Recognition of a DUF442 phosphohydrolase by a helical minibinder

A protein surface that mixes acidic side chains, exposed backbone groups and nonpolar patches poses a problem of compensation: a partner must cover the nonpolar groups while replacing the hydrogen bonds that their polar neighbours make with water. The surface in this case belongs to a bacterial phosphohydrolase of the DUF442 family, within the protein tyrosine phosphatase superfamily. All structures and binding effects described here are computed, and none has been measured.

Target sequence: MTTKDIFNFIQISDVISTSGQPTPFEFEVIADAGFQHVINLAMHDSDNALPEEGSYVAEAGMNYFHIPVPFDAPTIDHLQLFLKQMSILEGDKIWVHCALNHRISAFMQHYQRSVMHRTDDEIIPMVSSWEPSEVWQEFIKLDLKDD

Starting binder, 93 residues: SKEELKKELLEIIKEMKEESEEVYTDDPEKFAEAFIEKAEKWEEKVKKLVETDDPEIKMLAEKVLNYIKSHKEIAHEPEAVFEMIDYLEELVQ

Predicted starting complex, target first:
Amino acid sequence: MTTKDIFNFIQISDVISTSGQPTPFEFEVIADAGFQHVINLAMHDSDNALPEEGSYVAEAGMNYFHIPVPFDAPTIDHLQLFLKQMSILEGDKIWVHCALNHRISAFMQHYQRSVMHRTDDEIIPMVSSWEPSEVWQEFIKLDLKDD
Amino acid sequence: SKEELKKELLEIIKEMKEESEEVYTDDPEKFAEAFIEKAEKWEEKVKKLVETDDPEIKMLAEKVLNYIKSHKEIAHEPEAVFEMIDYLEELVQ
């Protein structure tokens, strides 16, 4: 079993990968691949959430960060907090997940464009099976001003 | 035994396939409602295997349980459900 087998896996760069919810054992797979940090954007009460996820991540030797983003209500504040967290961890291998890799896919559109400075041709696409709702289409278009 | 537990997990996956085929309809919302309703039973059966002492069976059962739960969120896309079931069957085989 490898990181590529984790639900809805997407590799963004050599040091950033995304997925849907990993299983408890899969955090060991993530750590064995050299990842140092796990950022979770799912709500604690989603159906496939793991109540003890922080313990699984810590037992695998990684750091755990949780920024809960309600699926129906992403905000610019959520995005700004996520970007700050990524900035603090820059240079390390980071695994970012939510329930289905829908929320993270949209957040990573912003990250790739604004932080990695990728052009439209370089941007790794969102999960192909996902058709974003109007709320998420608006979220993807948010203008990140320097304030 | 490991072989008996693996066979039990495969039987649950085959049950999922048969029952999903039985409720399949061109109305995606009706299919999703039927899938979600049946998933409760499948989850309960798989949870028993998650609690086993066998590390391989526990790992496989955790994967199956996670996929059932995640696909309730996208059950309005029946192809995703059937692709998931085919994947799980191959994974556990």

The binder meets the target mainly through its third helix, which runs from target Met1 and Phe25, past Thr23 and Phe7, to the loops bearing Asp47, Asn48 and Leu100. Each candidate carries one mutation and is compared with the reference, the best design so far.

1. For Tyr24Phe, predicted binding to the target is higher. Neither ring makes lasting contact with the target from this binder loop. Elsewhere, binder Ser70 gains a hydrogen bond to target Asn48, although the contacts do not show how removing the hydroxyl would cause this. The candidate becomes the reference.

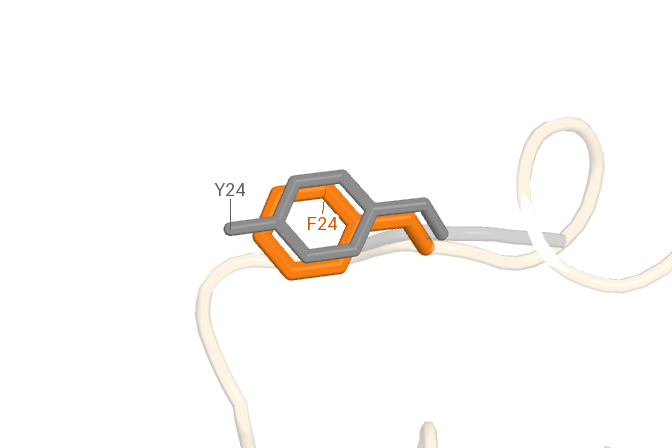
Tyr24Phe, with the old side chain gray and the new one orange; target residues, blue in close-ups, are too distant to appear here. Only one of the repeated predictions is pictured each time, with dashes for its possible hydrogen bonds; the text counts only contacts that most of the models share.

2. The predicted consequence of Lys72Gly for complex formation is a large loss. The lysine, on helix 3, forms a salt bridge with target Asp47, and the glycine variant cannot be placed reliably on the target. Glycine removes the charge and may also loosen the helix. Lys72 stays.

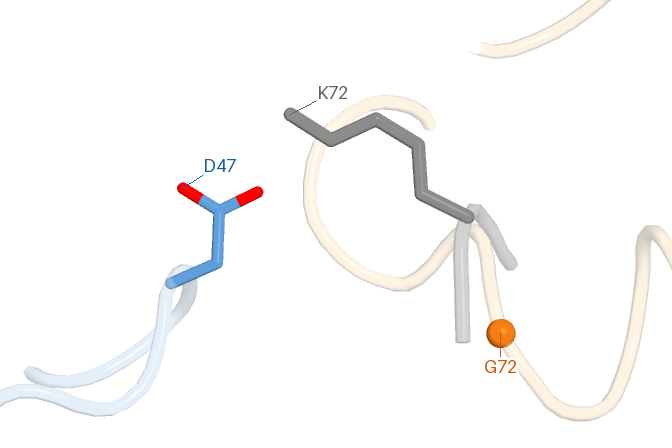
Lys72Gly laid onto the reference pose, beside target Asp47.

3. With Asn66Ser in place, modelled binding falls sharply. From helix 3, the asparagine hydrogen-bonds to the backbone of target Gln21 and rests against Thr23. Serine yields no well-defined complex, perhaps because its hydroxyl cannot reach as far as the amide. The reference is unchanged.

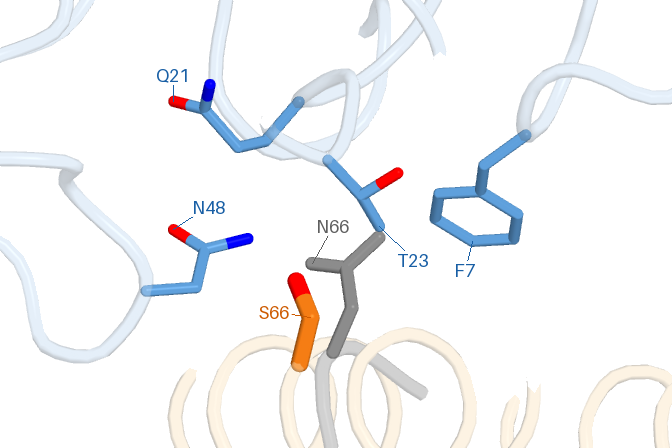
Asn66Ser with target Phe7, Gln21, Thr23 and Asn48.

4. For Glu77Asp, computed binding is higher. The glutamate, in a binder loop, only grazes target Ser129; aspartate keeps the charge on a shorter side chain and has no persistent target contact. The contacts do not explain the gain. The mutation joins Tyr24Phe in the reference.

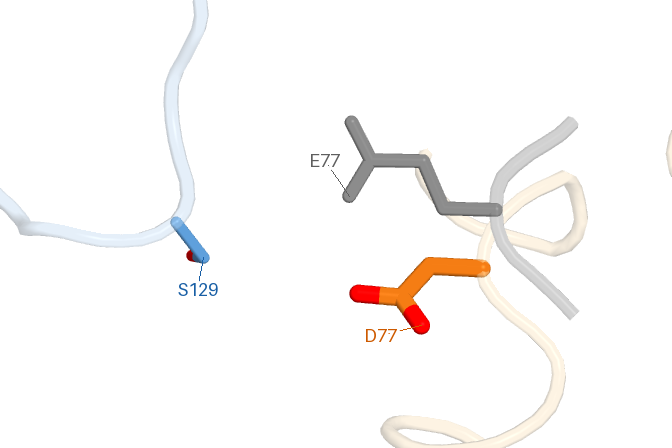
Glu77Asp with target Ser129.

5. Glu62Ser brings a large predicted loss in complex formation. The helix 3 glutamate lies against target Thr23 and Pro24, whereas serine leaves the binding mode uncertain. A charged residue can supply packing through its methylene groups, and serine probably offers too little of that surface. Glu62 is retained.

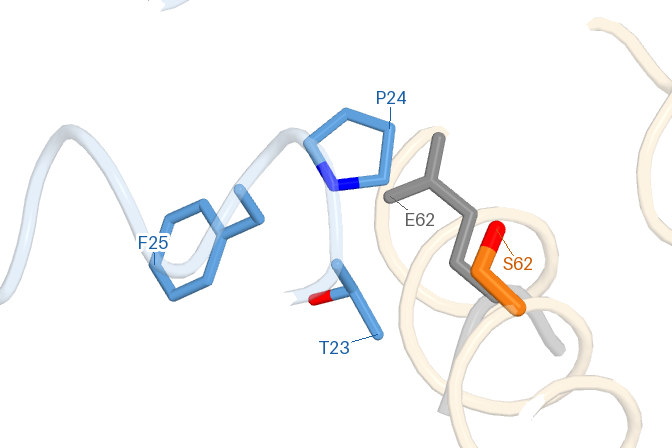
Glu62Ser with target Thr23, Pro24 and Phe25.

6. With Lys72Tyr in place, predicted binding falls steeply. Tyrosine still touches target Asp47 but cannot replace the salt bridge, and binder Lys69 loses its own bridge to that residue. Binder Glu43 no longer sits near the like charge of Asp47, but any relief appears too small to compensate. The reference stands.

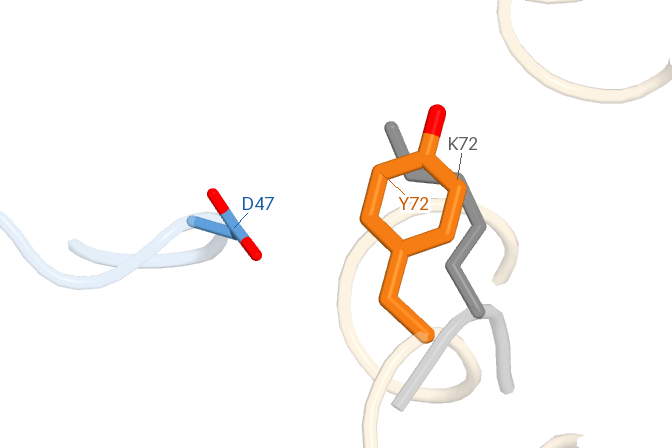
Lys72Tyr with target Asp47.

7. For Tyr67Phe, binding is predicted to be far lower. The tyrosine on helix 3 leans on target Phe7, and although phenylalanine keeps the ring, no dependable complex emerges. The hydroxyl has no identified hydrogen bond to the target in the reference, so its apparent importance is unexplained. Tyr67 stays.

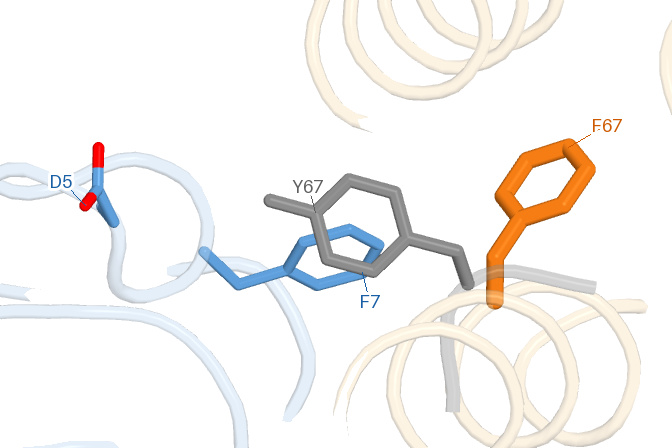
Tyr67Phe with target Asp5 and Phe7.

8. The computed effect of Glu73Met on complex formation is a gain. In the reference, this helix 3 glutamate only brushes target Ser46, Asp47 and Leu100. Methionine settles against Asn48, Ala99 and Leu100, while binder Glu62 gains a hydrogen bond to the backbone of target Phe25. A flexible, uncharged chain plausibly suits this partly nonpolar patch better than a carboxylate near Asp47. The mutation is carried forward.

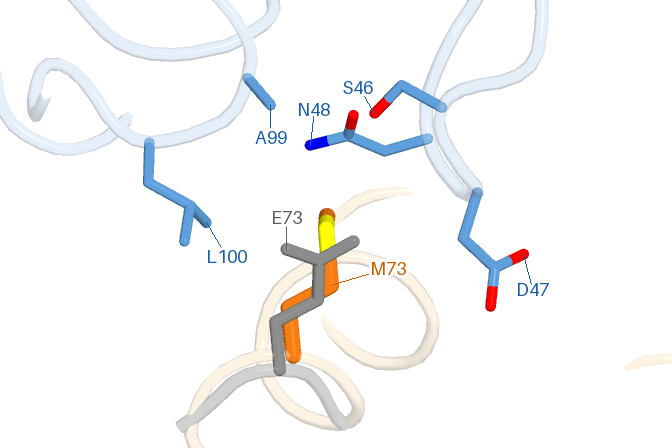
Glu73Met with target Ser46, Asp47, Asn48, Ala99 and Leu100.

9. With Ile74His in place, expected binding falls sharply. Isoleucine, on helix 3, makes only glancing contact with target Leu100 and His102, yet the histidine variant has no convincing bound arrangement. Such light contacts do not account for the loss; isoleucine may instead support the binder's own fold. Ile74 is kept.

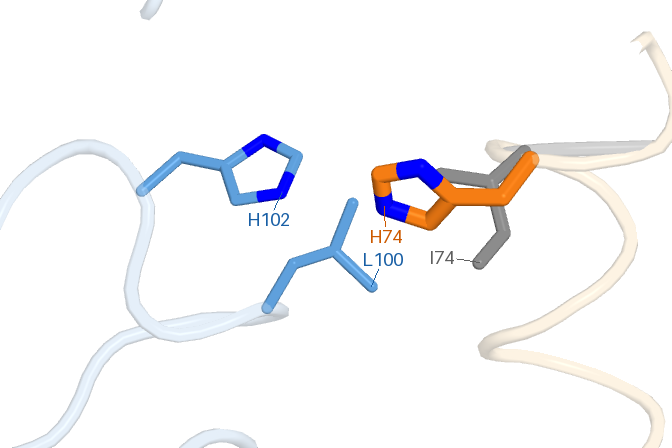
Ile74His laid onto the reference pose, beside target Leu100 and His102.

10. For Met73Leu, predicted binding is about steady. Leucine keeps the contact with target Leu100 and exchanges Asn48 and Ala99 for Asp47, against which binder Lys72 now also packs. The position seems to accept either shape of nonpolar side chain. With no clear advantage to leucine, the reference keeps methionine.

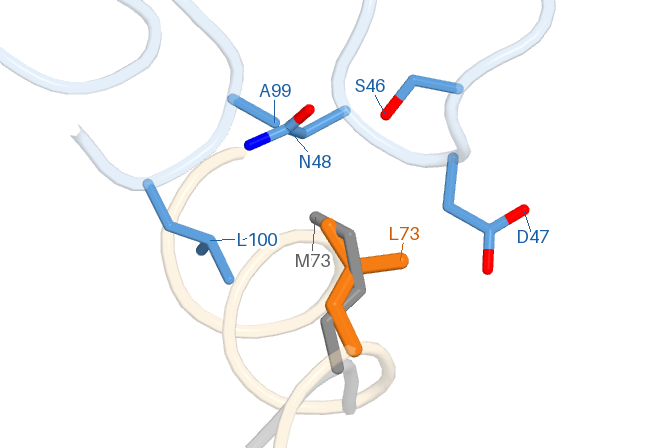
Met73Leu with target Ser46, Asp47, Asn48, Ala99 and Leu100.

11. Asn66Tyr produces a large loss in modelled complex formation. The ring contacts target Thr23, Pro24 and Leu50 but lacks the asparagine's bond to the Gln21 backbone, and the binder shifts. Binder Tyr67 now bonds to that backbone and touches Thr23, and binder Glu83 hydrogen-bonds to target Asn8. However, binder Glu62 loses its hold on target Thr23, Pro24 and Phe25, suggesting that the bulky ring displaces a better arrangement. Asn66 stays.

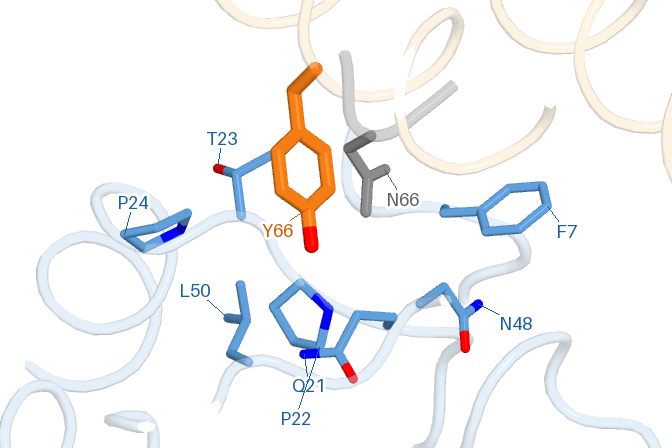
Asn66Tyr with target residues including Gln21, Thr23, Pro24 and Leu50.

12. With Ser70Val in place, computed binding falls. Valine preserves this helix 3 position's contact with target Phe7 and adds Leu100, but forfeits the hydrogen bond to Asn48. Binder Asn66 and Lys69 gain bonds to target Asn48 and the Asp47 backbone, respectively, while binder Glu62 loses its bond to the Phe25 backbone. A small hydroxyl-bearing residue seems to fit better than a branched nonpolar one, and Ser70 remains.

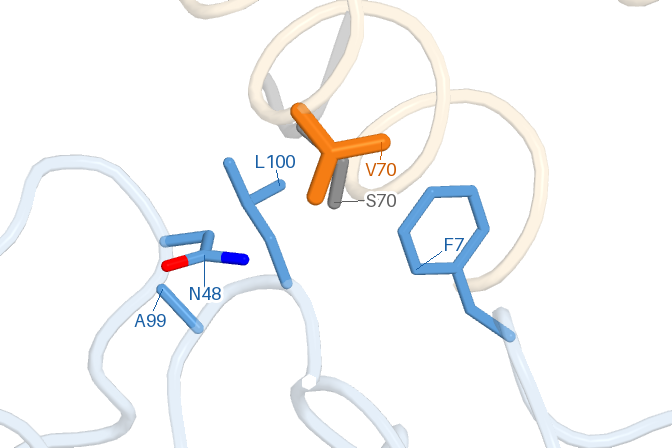
Ser70Val with target Phe7, Asn48, Ala99 and Leu100.

13. For Lys69Glu, predicted binding is much lower. The helix 3 lysine lies along target Asp47 and Asn48 and forms a salt bridge with the aspartate. The glutamate variant finds no reliable placement, consistent with attraction turning into repulsion. The reference is unchanged.

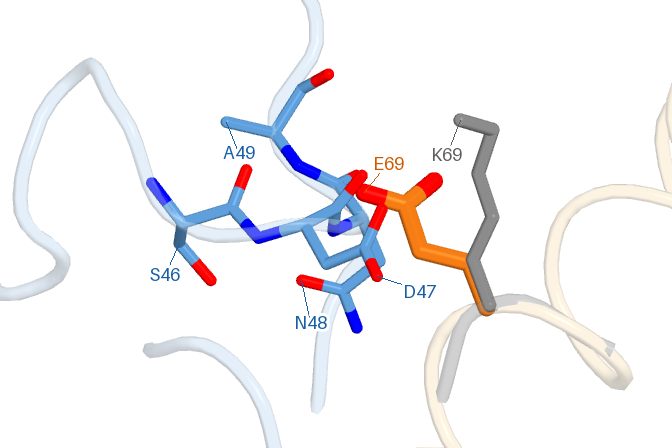
Lys69Glu laid onto the reference pose, beside target Ser46, Asp47, Asn48 and Ala49.

14. The predicted consequence of Lys72Tyr, now on the reference containing Met73, is a large loss. Simple contact with target Asp47 again replaces the salt bridge, and this time binder Met73 also loses contact with target Asn48 and Ala99. Together with the glycine result, this suggests that position 72 contributes through its charge. Lysine is retained.

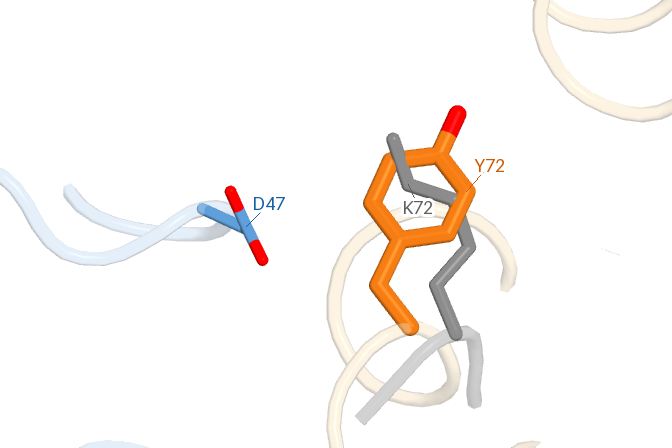
Lys72Tyr in the Met73 background, with target Asp47.

15. With Ile74Tyr in place, modelled binding falls. Where isoleucine hardly reaches the target, tyrosine contacts Phe7, Leu100 and His102 and hydrogen-bonds to Asn8 and His102. These added contacts do not explain a loss. As with histidine, the cost may lie in accommodating a polar ring within the binder. Ile74 stays.

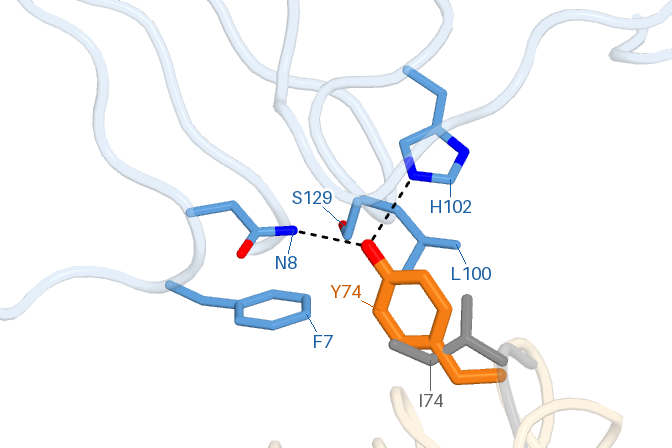
Ile74Tyr with target Phe7, Asn8, Leu100, His102 and Ser129.

16. For Asn66His, computed binding is far lower. Histidine touches target Thr23, Asn48 and Leu50 but does not reproduce the bond to the Gln21 backbone. Binder Glu62 also loses target Thr23, and binder Met73 loses target Asn48. Since smaller and larger replacements both fare poorly, the length and geometry of the amide probably matter. The reference keeps Asn66.

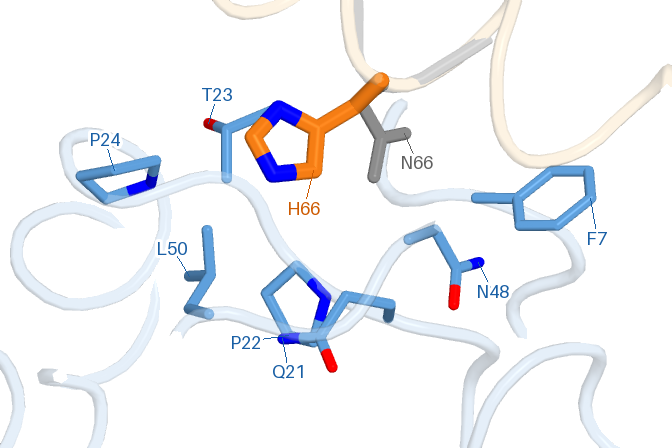
Asn66His with target residues including Gln21, Thr23, Asn48 and Leu50.

The best design combines Tyr24Phe, Glu73Met and Glu77Asp. Its predicted binding is far better than that of the starting binder, and its interface is modelled with confidence.

Final sequence: SKEELKKELLEIIKEMKEESEEVFTDDPEKFAEAFIEKAEKWEEKVKKLVETDDPEIKMLAEKVLNYIKSHKMIAHDPEAVFEMIDYLEELVQ

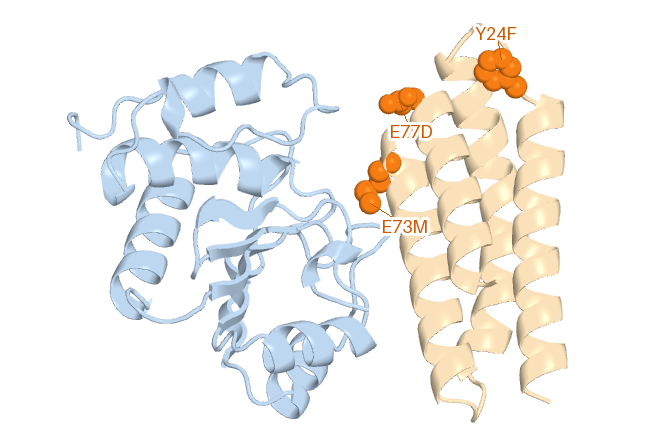
The final complex, with the target pale blue, the binder pale orange and side chains that differ from the start as orange spheres.

The predictions favor a binder whose third helix combines precisely placed polar groups with nonpolar packing. Binder Lys69 and Lys72 supply positive charge to target Asp47. Asn66 offers an amide to the target's Gln21 backbone, Ser70 a small hydroxyl to Asn48, and Glu62 a chain long enough to cover Thr23 and Pro24 and bond to the Phe25 backbone. Tyrosine is preferred to phenylalanine at position 67, against target Phe7, while position 73 is served by methionine or leucine against target Leu100. Binder Met59, Lys63 and His71 also contact the target but are untested. In the binder's loops, Phe24 and Asp77 are favored without lasting target contact.

The predictions argue against removing or reversing the positive charges facing target Asp47, shortening binder Glu62, resizing Asn66, putting valine at position 70 or replacing Ile74 with a polar ring. Extra contacts alone are a poor guide at this site, where a larger side chain can touch more of the target and still lower predicted binding.